The target was the transcriptional regulator MntR from the Bacteroidota/Chlorobiota group.

Target sequence: MASEQIENYLKNIYKLSSNEGKVTTSSLSEKLQISPASVSEMIKKLAEEGTLTHTPYKGVELTEEGKLLALRIIRKHRLWEMFLVQVLHFGWDEIDDEAERFEHIMSDKMEEKIDHVLGHPSIDPHGDPIPSKDGVITCSMSYPIADAHEGATVRVLRVSDANSEMLQYVSSIGISLHREIVIRQKMSFDNSLLVRIGEREVNLSSTIAANIFVENVEAER

Starting binder: QLERYKEIFNELFEVVAEEYPEDGKKVKEAGDEEAYKKIFEKMGLAGEVLARVMDRIIKEKRK

This is the structural model for those sequences.
Amino acid sequence: MASEQIENYLKNIYKLSSNEGKVTTSSLSEKLQISPASVSEMIKKLAEEGTLTHTPYKGVELTEEGKLLALRIIRKHRLWEMFLVQVLHFGWDEIDDEAERFEHIMSDKMEEKIDHVLGHPSIDPHGDPIPSKDGVITCSMSYPIADAHEGATVRVLRVSDANSEMLQYVSSIGISLHREIVIRQKMSFDNSLLVRIGEREVNLSSTIAANIFVENVEAER
Amino acid sequence: QLERYKEIFNELFEVVAEEYPEDGKKVKEAGDEEAYKKIFEKMGLAGEVLARVMDRIIKEKRK
């Protein structure tokens, strides 16, 4: 069993590499809010244990073993999020902190029971994929609503969970997973979108539109 | 709904009682839902999960 500290390092290295590419001690120090000296010491330990490599030119990279460990923690986090929403009725804007509290106490047996109880979910409440026990992620073919064409009907597949205030706002205007949205107009002067959600017309700022991920809905005859 | 929450509780309790056998034994001996919650509070985060599921069960019984 890896310590909570080690698990947090591996998880965040994985997330940073997925979002930003190269991972440095500086970016990890900023992400974790831990001194650069402490980060460097842990990176050296993890490299000696074989979960990552650290080179001056490539920065910090997970090994296959390290990647699997990171994906197992991400799986536990996302299963907790599903449990909090579906069983305990939390809002999707309030679950990340709770899942962070619980992800390190989820034994493999607890994980199996929660997965079973939830019916083996493949996505979490925000639309992010839940990795399999073997670290397999099934990616959807989604794109930002900001890139949708005028007149298109799209379906929400994922909303970025980086900002709880944004999640509160998008929920308040009727956006949720699988909601269909009609693109009415794209405003060239600020890149905002006028959309129809149900019977409402709403303007989405360019920032919000970049964080809602959709698929096209095929036209009916 | 009540039956689903009871099933969820039993599935999770099985694991938690295995991981915390002394506290799991006390829960089995307690006999009522409010006494269960006091024991769960002492079981840390694992107990917190069980307590929250129990709150759903109590809510469903009141309907």

All complexes described here were modelled, and every binding outcome is a prediction rather than a measurement.

## Candidate 1

The edits were Glu14→Asp/Arg52→Lys. In the starting binder, Glu14 on helix 1 formed a salt bridge with the target's Lys113, and Arg52 on helix 4 rested against the target's Leu88.

The pair was predicted to weaken the interaction greatly, so the starting binder remained the current lead. The variant could not be placed reliably on the target. Both edits kept their charge but shortened the side chain, and Asp may have been too short to reach Lys113.

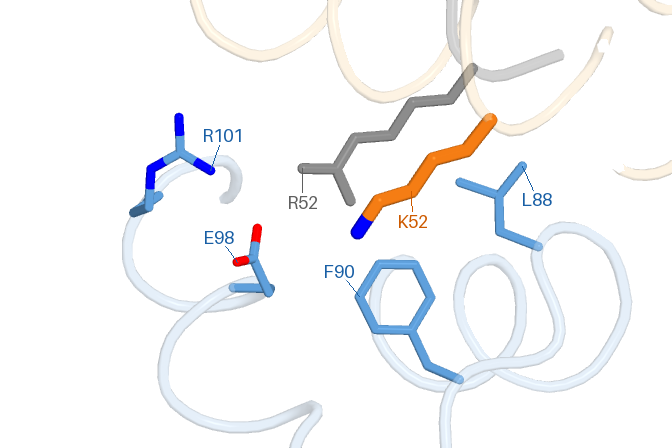
Arg52→Lys, with the variant laid onto the earlier pose, near target Leu88, Phe90, Glu98 and Arg101 (old side chain gray, new one orange, target residues blue). Here and below, any dashes link polar atoms that lie close in one sampled model; the description keeps to bonds found in a majority of the models.

## Candidate 2

Glu19→Ala/Ala46→Ile changed a helix 1 residue that hydrogen-bonded to the target's Ser107 and a helix 4 residue that only grazed the target's Ile105.

Against the current lead, the computed outcome was negative for binding, and the edits were dropped. No dependable pose emerged. Ala could not make the side-chain hydrogen bond, and the branched Ile may have fitted poorly, but the two effects could not be separated.

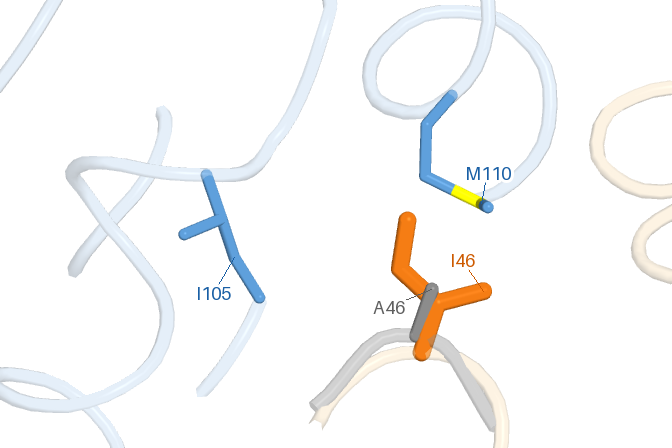
Ala46→Ile beside target Ile105 and Met110.

## Candidate 3

Next came Leu12→Phe/Val53→Asn. The binder's Leu12, on helix 1, lay against target Phe83 and Ile114, while Val53 on helix 4 also touched Phe83.

With these edits, the binder's predicted hold loosened sharply, and the current lead stayed. The binding position was uncertain. A rigid ring at 12 might have crowded the target, and a polar amide at 53 would probably have been a poor neighbour for Phe83.

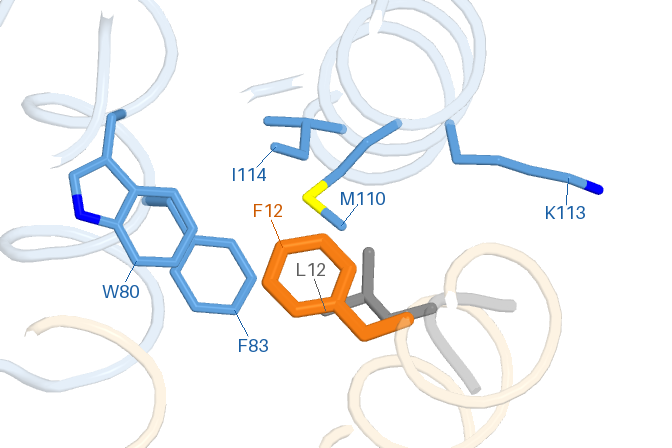
Leu12→Phe among target Trp80, Phe83, Met110, Lys113 and Ile114.

## Candidate 4

Leu45→Lys/Val53→Phe altered helix 4. Leu45 had contacted the target's Arg101, Phe102 and Ile105, and Val53 its Phe83.

These edits weakened the predicted interaction and were set aside. The model gave no trustworthy arrangement of the complex. Lys45 would have brought positive charge to a greasy patch beside Arg101, and Phe53 may have been too bulky.

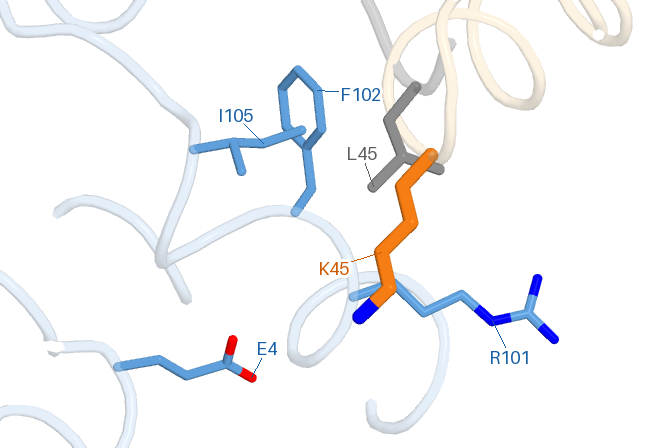
Leu45→Lys near target Glu4, Arg101, Phe102 and Ile105.

## Candidate 5

The edits were Glu41→Lys/Ala46→Phe. Glu41, on binder helix 3, had no lasting contact with the target, and Ala46 just brushed the target's Ile105.

Compared with the current lead, the computed outcome was strongly positive for binding, and this candidate took its place with both edits. Phe46 nestled among target Trp80, Phe102, Ile105, Met106, Met110 and Ile114, while Lys41 stayed clear of the target. The binder's Leu12 gained Met110, Leu45 lost Arg101, and Glu48 was no longer close to the like-charged target Glu98. The ring probably filled a hydrophobic pocket that Ala had left empty, although the charge reversal at 41 could also have contributed.

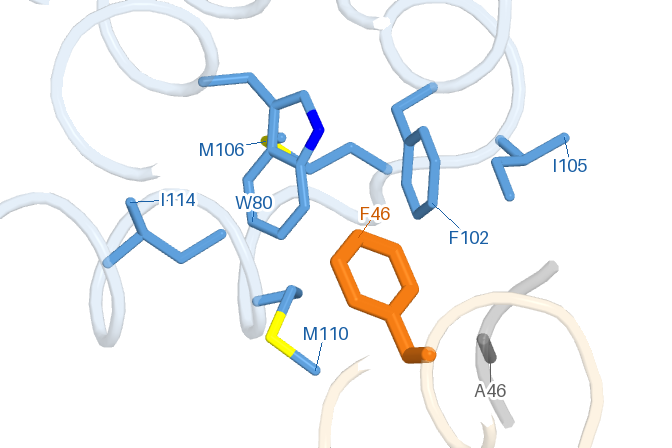
Ala46→Phe among target Trp80, Phe102, Ile105, Met106, Met110 and Ile114.

## Candidate 6

Val15→Arg/Val53→Met replaced a helix 1 residue lying against target Lys109, Met110 and Lys113, and a helix 4 residue now only skimming Phe83, Val87 and Leu88.

The modelled hold on the target became much looser, and neither edit was kept. The binder shifted, with Arg15 meeting target Ile105 and Met53 touching Phe83 and Leu88. Its Arg4 gained a hydrogen bond to His116, but Tyr5 lost its bond to His89 and Ile8 left Val87. A long, positive side chain between the target's lysines may have pushed helix 1 out of place.

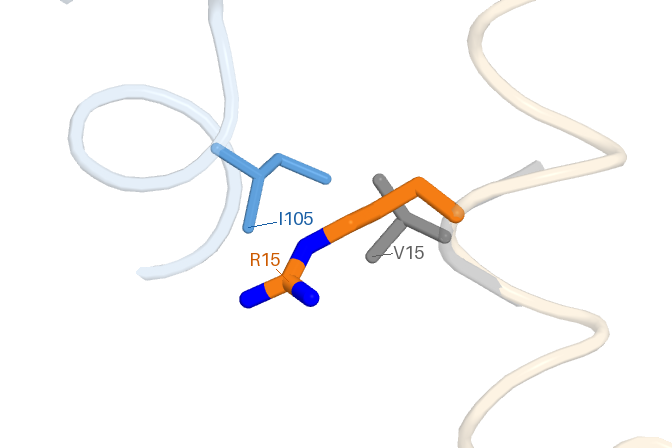
Val15→Arg beside target Ile105, with the old binder laid onto the new pose.

## Candidate 7

Ile8→Met/Leu12→Met changed neighbouring turns of helix 1. Ile8 had sat against target Phe83, Val87 and Val117, and Leu12 against Phe83 and Met110.

The predicted effect was a far weaker interaction, so the current lead was retained. The variant found no convincing placement. Met is hydrophobic too, which suggested that the compact, branched shape mattered at one or both positions.

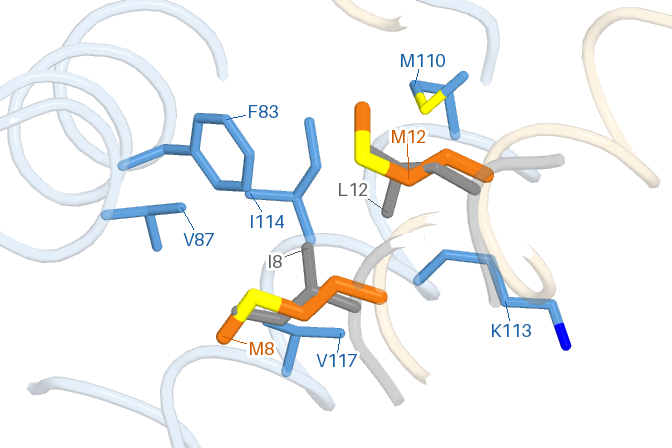
Ile8→Met/Leu12→Met facing target Phe83, Val87, Met110, Lys113, Ile114 and Val117.

## Candidate 8

The edits were Leu12→Ile/Arg52→Lys. In the current lead, Leu12 touched the target's Phe83 and Met110, and Arg52 its Leu88 and Phe90.

The computed comparison was essentially flat for binding, and the edits were not adopted. Ile12 kept its neighbours and added Ile114, while Lys52 kept Leu88 but lost Phe90. Ile apparently offered much the same size and character as Leu. Tolerance of Lys52 here also cast suspicion on Asp14 in candidate 1, though the background differed.

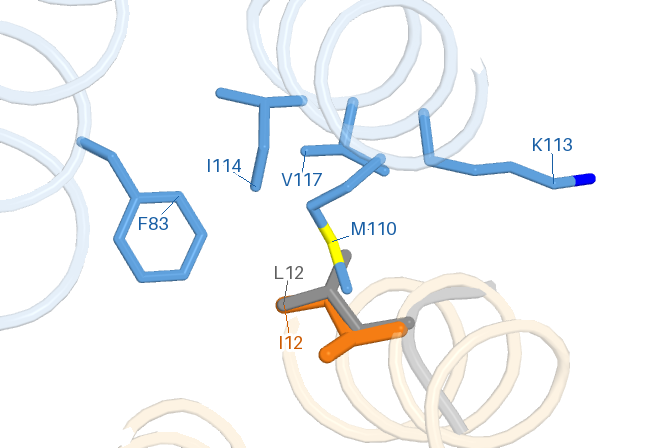
Leu12→Ile near target Phe83, Met110, Lys113, Ile114 and Val117.

## Candidate 9

Leu12→His/Val16→Ala again altered helix 1, where Leu12 met target Phe83 and Met110 and Val16 lightly touched Met110.

With this pair, the predicted hold slackened greatly, leaving the current lead in place. The pose was unreliable. His probably put a polar ring where the target offered only nonpolar partners, and Ala removed further hydrophobic surface nearby.

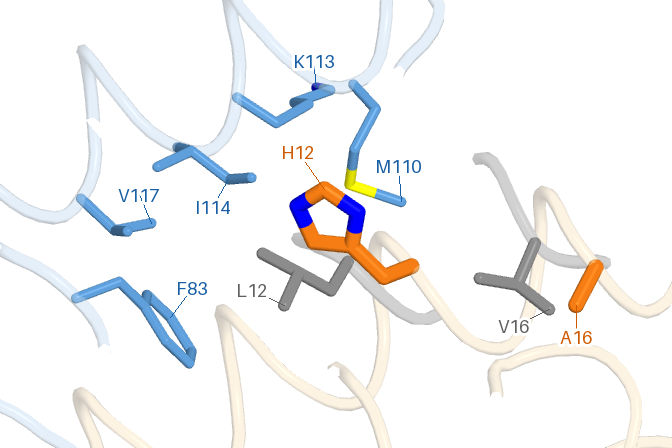
Leu12→His/Val16→Ala, with the variant laid onto the earlier pose, near target Phe83, Met110, Lys113, Ile114 and Val117.

## Candidate 10

Arg56→Leu/Ile58→Leu lay toward the end of helix 4. Arg56 hydrogen-bonded to the backbone of the target's Leu88 and leaned on His89, whereas Ile58 made no consistent target contact.

These edits strengthened the predicted interaction, and both were carried into a new current lead. Leu56 settled against target Val87, which the binder's Tyr5 no longer touched, and Leu58 remained off the interface. A nonpolar contact may have been worth more here than an exposed hydrogen bond from a flexible Arg. Leu58 might also have steadied the helix.

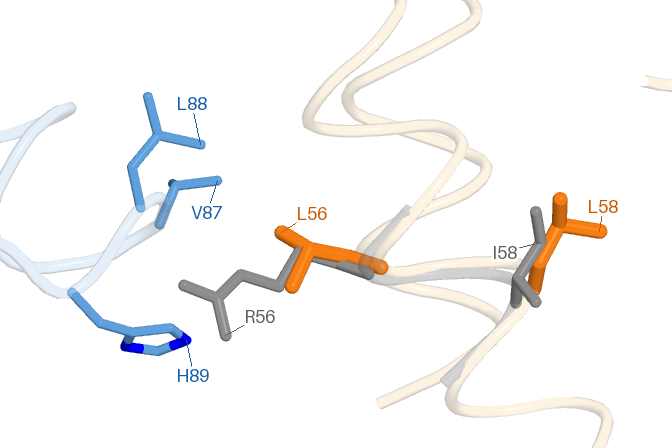
Arg56→Leu/Ile58→Leu with target Val87, Leu88 and His89.

## Candidate 11

The edits were Lys26→Ile/Phe46→Tyr. Lys26, on binder helix 2, did not engage the target, while Phe46 occupied the pocket of target Trp80, Phe102, Ile105, Met106, Met110 and Ile114.

Relative to the current lead, the computed result was strongly negative for binding, and the pair was discarded. Tyr46 hydrogen-bonded to the backbone of Ile105 and Ser107 but kept its nonpolar contacts only with Phe102 and Met110. Ile26 made no contact, and the binder's Glu48 gained a salt bridge to Arg101. The new polar bonds probably did not repay the burial of a hydroxyl and the poorer fit, though Ile26 may have disturbed the binder itself.

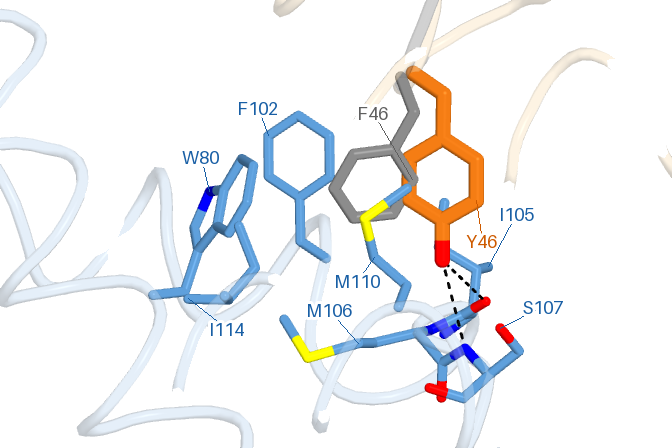
Phe46→Tyr among target Trp80, Phe102, Ile105, Met106, Ser107, Met110 and Ile114.

## Candidate 12

Phe40→Leu/Met43→Phe changed helix 3 residues that had no regular contact with the target.

The binder's predicted hold loosened markedly, and the current lead stood. Neither new residue reached the target, but Phe46 lost target Ile114 and Glu48 paired with Arg101. These small changes did not explain so large a drop. Altered packing within the binder was one possibility.

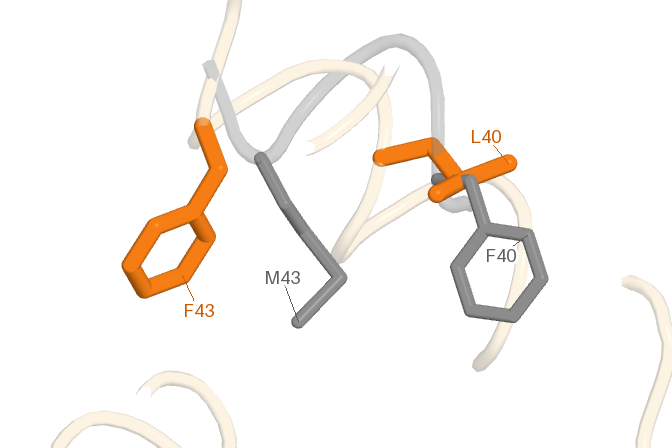
Phe40→Leu/Met43→Phe, with no target residue close enough to be drawn.

## Candidate 13

Tyr5→Leu/Val49→Ala replaced the helix 1 residue that hydrogen-bonded to target His89 and a helix 4 residue seated against Trp80, Phe83 and Phe102.

The pair left the predicted interaction about the same and was not taken forward. Leu5 just grazed Val87, and Ala49 retained only Trp80. Meanwhile, the binder's Leu45, Val53 and Leu56 picked up Arg101, Phe83 and Leu88, respectively, which may have offset the losses.

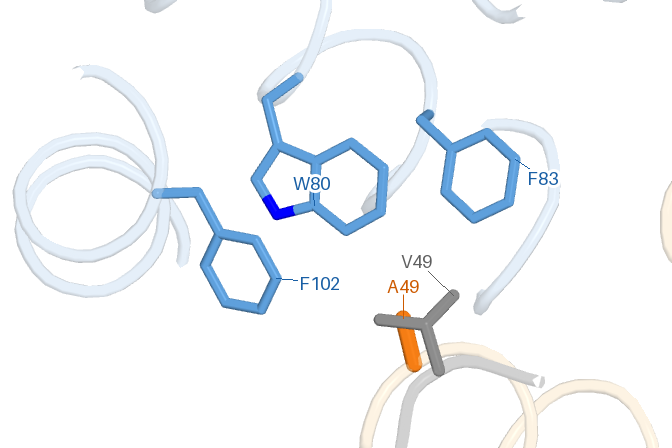
Val49→Ala facing target Trp80, Phe83 and Phe102.

## Candidate 14

The edits were Lys38→Phe/Phe46→Tyr. Lys38 on helix 3 had no steady partner on the target, and Phe46 sat in the hydrophobic pocket between target Trp80 and Met110.

Set against the current lead, the computed outcome was negative for binding, and the edits were left behind. Phe38 stayed off the target. Tyr46 kept Trp80, Phe102, Ile105 and Met110 but lost Met106 and Ile114, this time without backbone hydrogen bonds. Glu48 again paired with target Arg101. Both Tyr46 candidates fitted the idea that the pocket disfavours a hydroxyl, although neither isolated that edit.

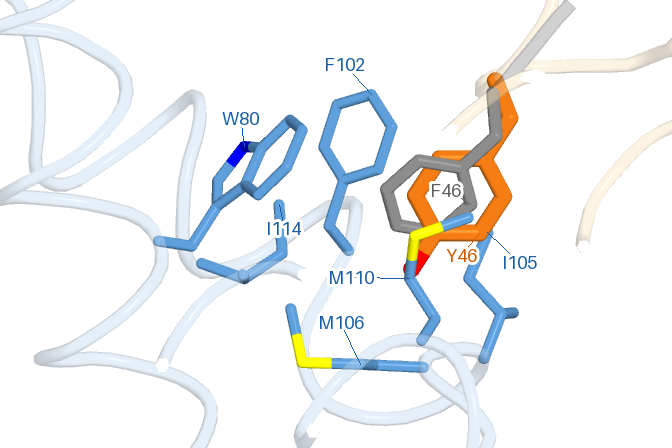
Phe46→Tyr with target Trp80, Phe102, Ile105, Met106, Met110 and Ile114.

## Candidate 15

Leu45→Phe/Arg52→Met altered helix 4, where Leu45 touched target Phe102 and Ile105 and Arg52 touched Leu88 and Phe90.

With these edits, the modelled hold loosened, and the current lead was kept. Phe45 added Arg101, while Met52 retained only Leu88. Elsewhere, the binder's Glu11, Leu12 and Phe46 lost close contact with Lys113, Met110 and Ile114, respectively. The larger ring may have nudged its neighbours out of place, or the missing charge at 52 may have mattered.

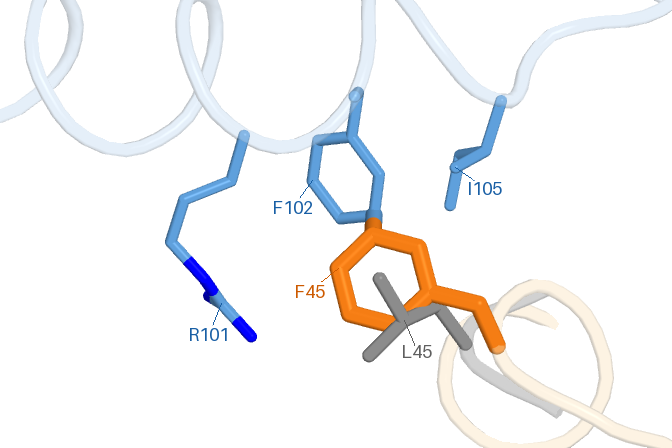
Leu45→Phe beside target Arg101, Phe102 and Ile105.

## The final design

The best design was candidate 10, carrying Glu41→Lys/Ala46→Phe/Arg56→Leu/Ile58→Leu. It was predicted to bind far better than the starting binder, with a confidently modelled interface.

Final binder: QLERYKEIFNELFEVVAEEYPEDGKKVKEAGDEEAYKKIFKKMGLFGEVLARVMDLILKEKRK

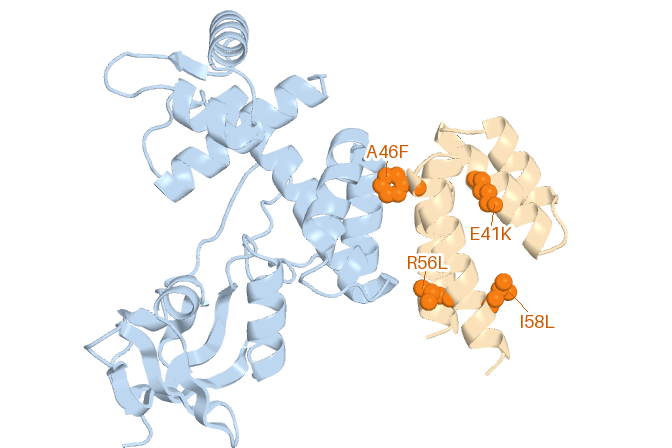
The final complex, with the target pale blue, the binder pale orange and side chains that differ from the start as orange spheres.

## What the target wants

The predictions favored a hydrophobic face built from binder helices 1 and 4, with Phe46 filling the pocket lined by target Trp80, Phe102, Ile105, Met106, Met110 and Ile114. Around it, they favored branched aliphatic residues: Ile8 against Phe83, Val87 and Val117, Leu or Ile at 12 against Phe83 and Met110, Val15 by Met110, Leu45 against Phe102 and Ile105, and Leu56 against Val87.

At the rim, the favored design paired binder Glu11 and Glu14 with target Lys113, and Glu18 with Lys109. Arg or Lys at 52 suited the edge by Leu88. Tyr5 and Val49 also made contacts, but tolerated joint replacement.

Since edits always came in pairs, the cautions are inferences. The predictions disfavored candidates with Tyr at 46, rings or Met at 12, Met at 8, Asp at 14, positive charge at 15 or 45, Phe at 45, and larger or polar residues at 53. They also favored leaving Phe40 and Met43 alone, although neither touched the target. Added polar bonds, including the salt bridge from binder Glu48 to target Arg101, did not rescue predicted binding when the fit at position 46 deteriorated.